Reading a minibinder's interface with a DUF2945 protein

A lone tryptophan, set in a strand just before a short loop, marks the site on our target, a DUF2945 domain-containing protein from Nostocaceae. Its partner is a helical minibinder of 92 residues. All structures and binding outcomes here are computed predictions, not experimental measurements.

Target sequence: MAEQFKTGDKVEWKALQGVKTGEVVQKLTSPTNLRGNHIAASVDNPEYVVKSDQTRNEAAHKPDTLKKVEE

Starting binder: SPSFKKEVKKEIKNLIKVMKKYPQYKELAKELAKIHKEVKKLKDKKVVKKILKVLEKIGDFDLGKHKKVNKYAKKLDKVVKKEVKKAKKKQN

Modelled complex:
Amino acid sequence: MAEQFKTGDKVEWKALQGVKTGEVVQKLTSPTNLRGNHIAASVDNPEYVVKSDQTRNEAAHKPDTLKKVEE
Amino acid sequence: SPSFKKEVKKEIKNLIKVMKKYPQYKELAKELAKIHKEVKKLKDKKVVKKILKVLEKIGDFDLGKHKKVNKYAKKLDKVVKKEVKKAKKKQN
């Protein structure tokens, strides 16, 4: 299985309030409670915790919603 | 500050605009439009500031998180309805 993102990677995603950017903080491969939100992550369906540059909120994102940003 | 109400209205308006573009968000856009009309009735600045923070969280979700967005929007509706009811009592 190919690795898509690493801790520290800068990423962007399409959100309801426009394109957001942030930094990958953690990869989740098992069910996790993130700030009161249940994240149904698994090895087959991992999610990445990303800290938003705009809001400073941390949220889990599926890999296919993230795009790596150079630099 | 009176700017918090202005910002709430702006954030709701922007969310509705984007939501109308996607089938999975069309019903939620209608719910937010109802909330948008109620913002002027809010009196408690602490509640308005809380509403703004919830809207910012909604705005950060990637487009695939419609179930989470819906959950936060329902919480928003409950907070607004409670505060509008409270404001009506004080008017009487």

At the start, binder D60 forms a salt bridge with target K20 and a hydrogen bond with T55. In the following binder loop, D62 rests against target H61 and T65, and L63 against target L16, while K65 pairs with target E47 and hydrogen-bonds to the A60 backbone. Each round mutates the working design, the best so far.

1. Problem: How does the G64S variant compare with the starting binder in predicted affinity? Solution: It does better and becomes the working design. The loop glycine has no steady partner, whereas serine brushes target K62 and T65. With such light contact, a less flexible loop may be part of the benefit.

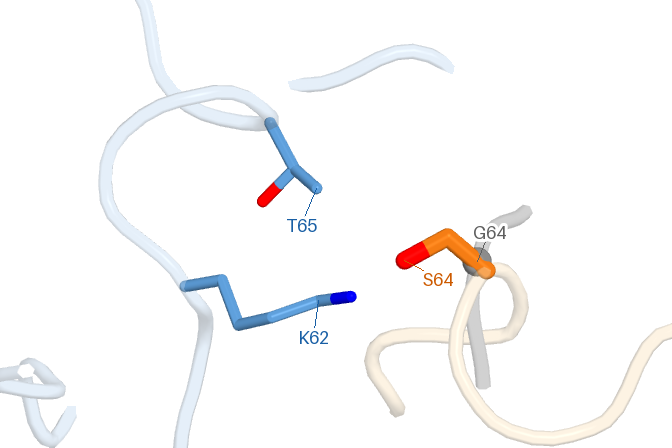
G64S with target K62 and T65, showing the old side chain in gray, the new in orange and target residues in blue. Throughout, dashed lines are the polar contacts of just the one model drawn; only those that persist from model to model count as bonds in the text.

2. Problem: Would swapping in Q24L improve our binder? Solution: No, it is a predicted setback. This loop glutamine lies against target N37 and hydrogen-bonds to it. Leucine keeps the contact but cannot make the bond, which probably explains the loss.

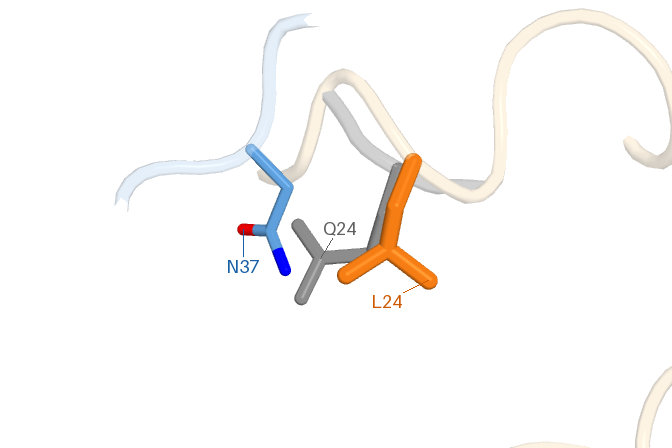
Q24L beside target N37.

3. Problem: Is Q24L+D77N an improvement over the working design? Solution: No, modelled binding takes a large step backward. Position 24 leaves target N37, and position 77, in helix 4, loses its faint contact with target L16 and Q17. The binder shifts, breaking its D60 bond to target N57. D77N seems to add harm, though it is not tested alone.

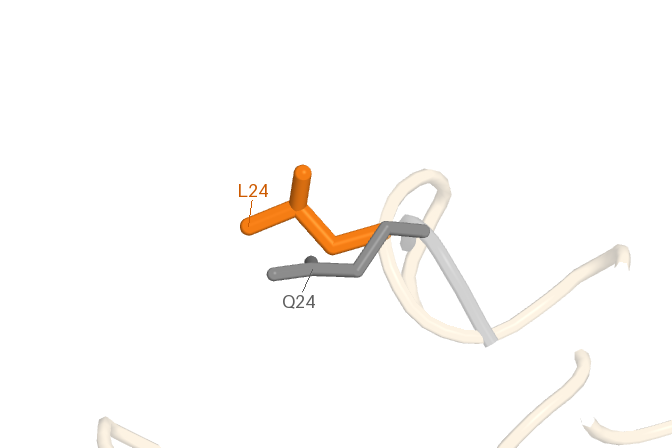
Q24L, with the old binder laid onto the new pose.

4. Problem: Does I35V+E56N improve recognition of the target? Solution: No, predicted recognition worsens. Position 35, in helix 2, has no steady target contact either way. In helix 3, the backbone bond from E56 to target K20 gives way to glancing contact with target T55 and N57, and the pose shifts. Neither mutation can be blamed separately.

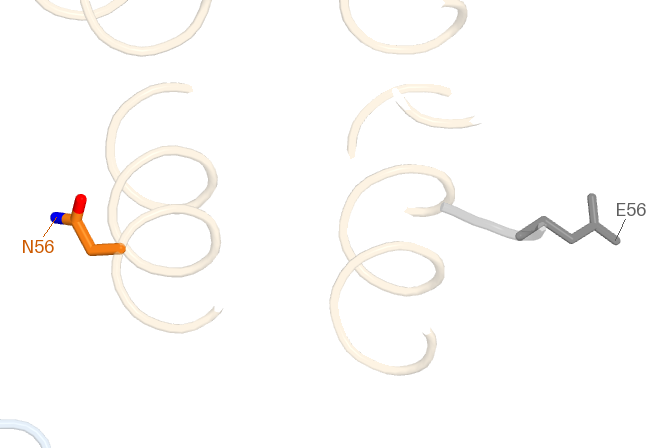
E56N, with the old binder laid onto the new pose.

5. Problem: How does D62M+N70R compare in expected affinity? Solution: It falls far short, with no reliable placement on the target. Binder D62 had touched target H61 and T65 and bonded to the K62 backbone, a polar role that suits methionine poorly. N70, in helix 4, had only grazed target L16. Either mutation could be responsible.

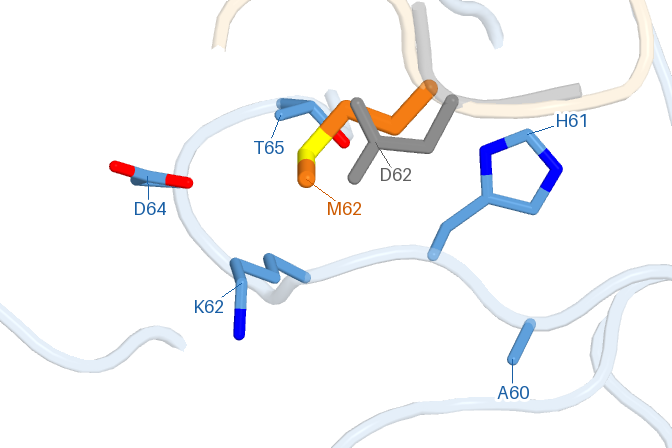
D62M with target A60, H61, K62, D64 and T65.

6. Problem: Would adopting L52K+F61H give us a better binder? Solution: Yes, an improvement is predicted, and both mutations carry forward. Position 52, in helix 3, gives up a faint contact with target Q17. Loop position 61 trades packing against target A59 for light contacts with target W13, K14, A15, A59 and H61. The pose shifts: binder Q24 leaves target N37, while binder L15, V18 and M19 gather around target L16. Burying that leucine may explain the gain, which belongs to the pair.

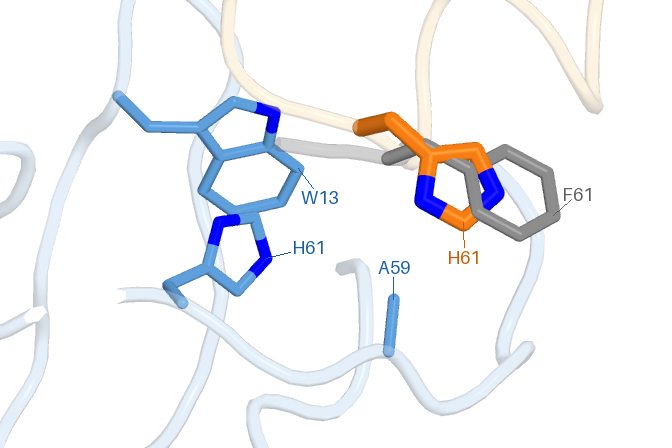
F61H with target W13, A59 and H61.

7. Problem: Is K81E an improvement over the working design? Solution: No, it is a computed step backward. Neither side chain at this helix 4 position steadily touches the target, so direct contacts offer no explanation. The pose nevertheless shifts, taking binder L15, V18 and M19 off target L16.

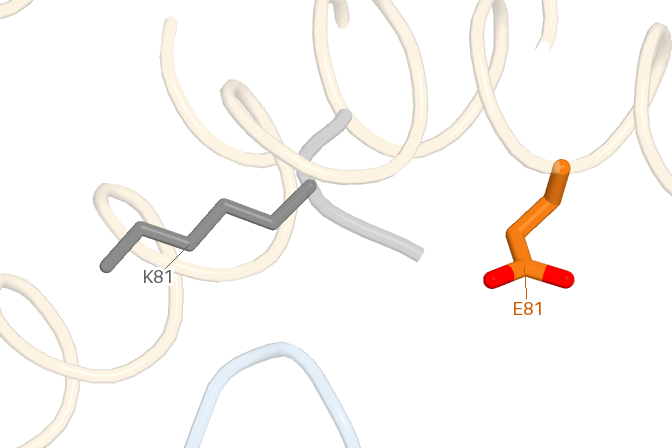
K81E, with the old binder laid onto the new pose.

8. Problem: Does D60N+H61R confer better recognition? Solution: No, predicted recognition worsens sharply, and the pose becomes uncertain. In the working design, D60 in helix 3 hydrogen-bonds to target T55 and N57, while binder H61 sits lightly near target W13. Lost negative charge or arginine's bulk could upset this patch, and the pair cannot tell us which.

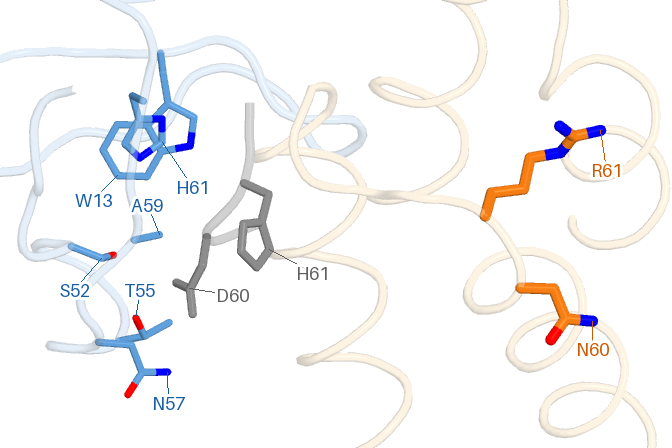
D60N+H61R laid onto the earlier pose, with target W13, T55, N57 and H61.

9. Problem: How does K65W compare in modelled affinity? Solution: It falls far short. The loop lysine's salt bridge to target E47 disappears, and tryptophan finds no steady partner. The binder shifts toward target H38 and loses packing around L16. A bulky, uncharged ring appears ill suited here.

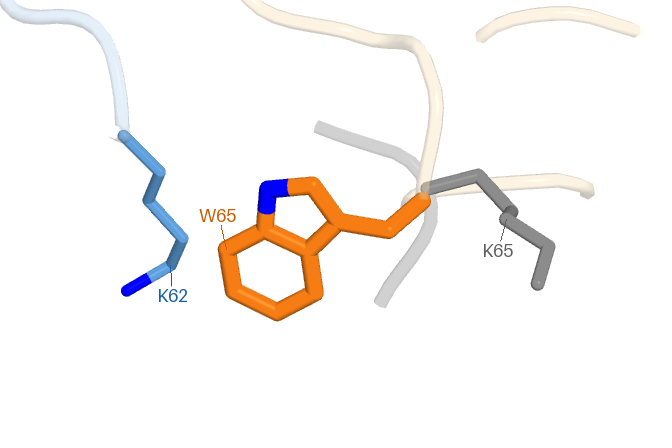
K65W with target K62, the old binder laid onto the new pose.

10. Problem: Would switching to D60K improve our binder? Solution: No, it is a large predicted setback, leaving no dependable pose. Aspartate can accept hydrogen bonds from target T55 and N57. Lysine is longer, positive and a donor, so it probably cannot fill that role.

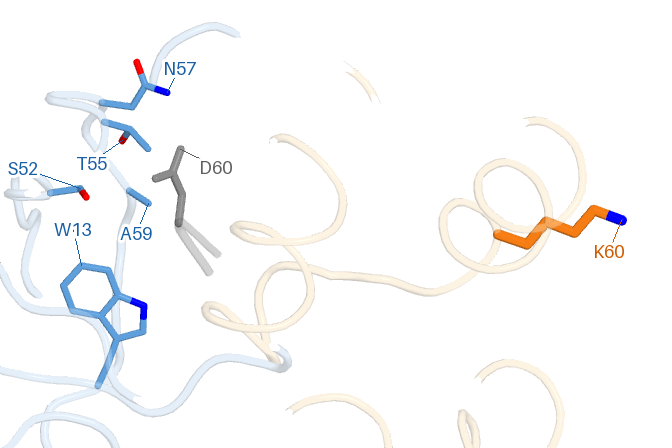
D60K laid onto the earlier pose, with target W13, S52, T55 and N57.

11. Problem: Is E11T+D60E an advance on the working design? Solution: No, it is a large computed step backward, with no convincing complex. Binder E11, in helix 1, had hydrogen-bonded to target Q17, which threonine may be too short to reach. Glutamate keeps the charge at 60 but may overshoot target T55 and N57. The two effects remain entangled.

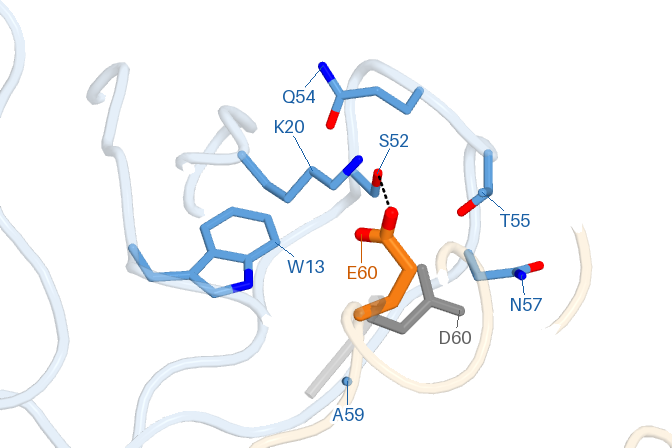
D60E with target W13, K20, T55 and N57.

12. Problem: Does K68E improve recognition? Solution: No, recognition is predicted to worsen. This helix 4 lysine hydrogen-bonds to target N37, whereas glutamate only leans against it. Losing the donor is a plausible cause, though binder Y22 and I58 also release target L16.

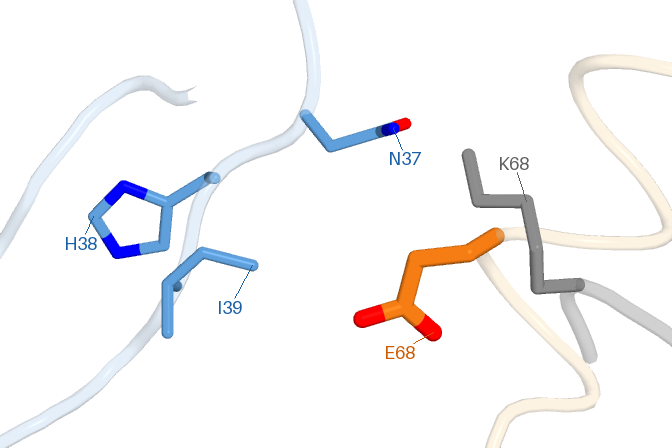
K68E with target N37, H38 and I39.

13. Problem: How does Y25I compare in predicted affinity? Solution: It falls short. The loop tyrosine lies against target L16, but isoleucine merely skims target N37. In the shifted pose, binder L15, V18 and M19 also leave L16, suggesting that the ring helps hold this cluster together.

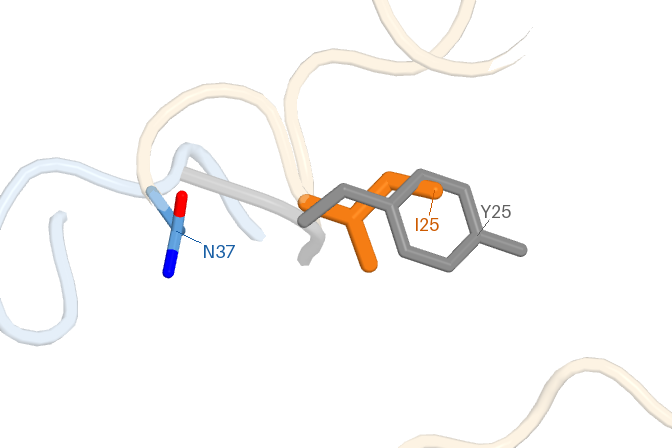
Y25I with target N37, the old binder laid onto the new pose.

14. Problem: Would D60N alone give us a better binder? Solution: No, it is a severe predicted setback, without a trustworthy pose. Asparagine has nearly aspartate's shape, so the bonds to target T55 and N57 likely depend on the charged carboxylate. This mutation is enough to produce a loss like that in round 8.

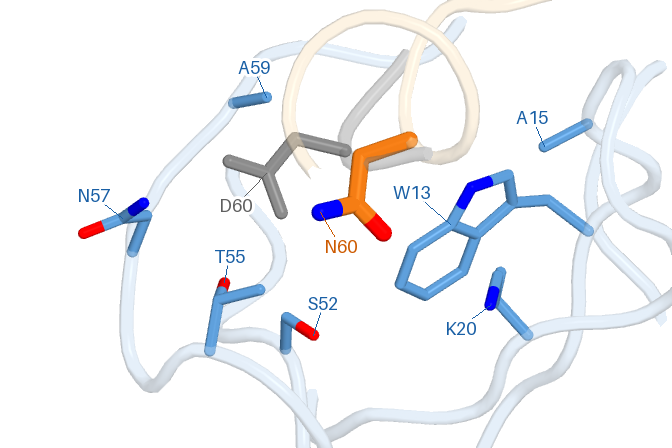
D60N laid onto the earlier pose, with target W13, K20, T55 and N57.

15. Problem: Is K65E an improvement over the working design? Solution: Yes, a large predicted improvement, and it is kept. The salt bridge to target E47 goes, and glutamate just reaches target K62. Elsewhere, binder D62 exchanges its bond to target H61 for one to the K14 backbone, and binder K71 gains bonds to target N37 and the G36 backbone. Since tryptophan fares badly here, removing lysine is not enough. Negative charge near target K62 may favor the new network.

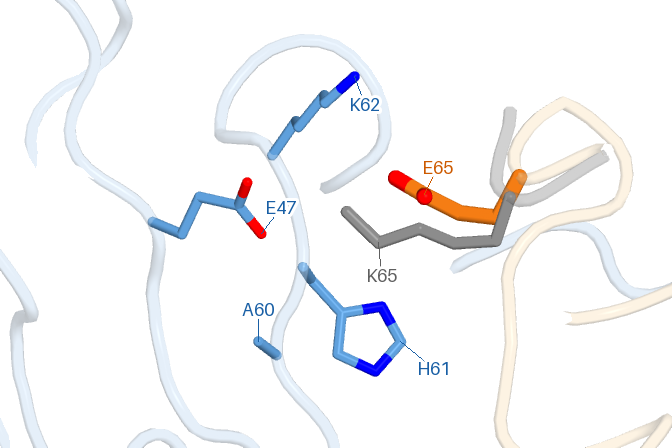
K65E with target E47, A60, H61 and K62.

16. Problem: Does K71L confer better recognition? Solution: No, modelled recognition worsens greatly, and the binder cannot be placed with confidence. Leucine in helix 4 lacks the amino group that lysine offers to target N37 and the G36 backbone, which likely accounts for the loss.

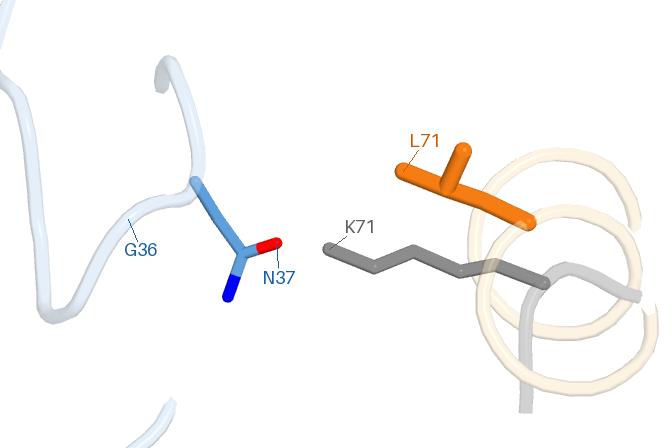
K71L with target G36 and N37.

The best design overall comes from round 15. It carries L52K+F61H+G64S+K65E and is predicted to bind far better than the start, with a confidently modelled interface.

Final binder: SPSFKKEVKKEIKNLIKVMKKYPQYKELAKELAKIHKEVKKLKDKKVVKKIKKVLEKIGDHDLSEHKKVNKYAKKLDKVVKKEVKKAKKKQN

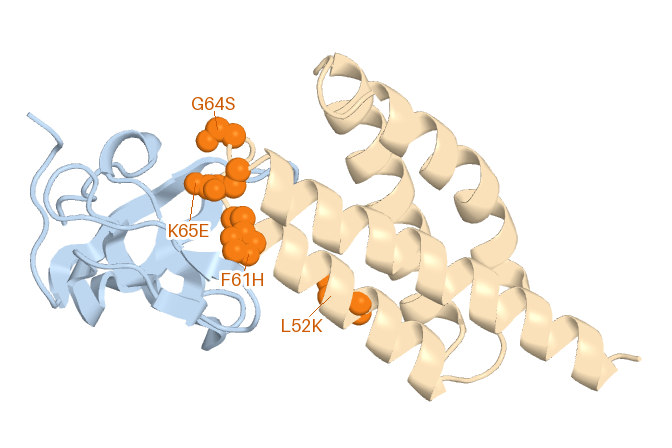
The final complex, with the target pale blue, the binder pale orange and side chains that differ from the start as orange spheres.

The predictions favor a binder that surrounds target L16 with nonpolar and aromatic side chains, here L15, V18, M19, Y22, Y25, L63 and V69. They also favor precise polar contacts: aspartate at binder position 60 for target T55 and N57, probably aspartate at 62 for the target backbone, and lysine donors at 68 and 71 near target N37. In the binder loop, serine is preferred at 64 and glutamate at 65, while H61 is supported only together with binder K52.

The predictions argue against neutralizing or reversing the charge at binder position 60, removing the donors facing target N37, or placing a bulky ring at binder position 65. Avoid, too, mutations that draw helix 1 away from target L16, even when the mutated residue makes no steady contact itself.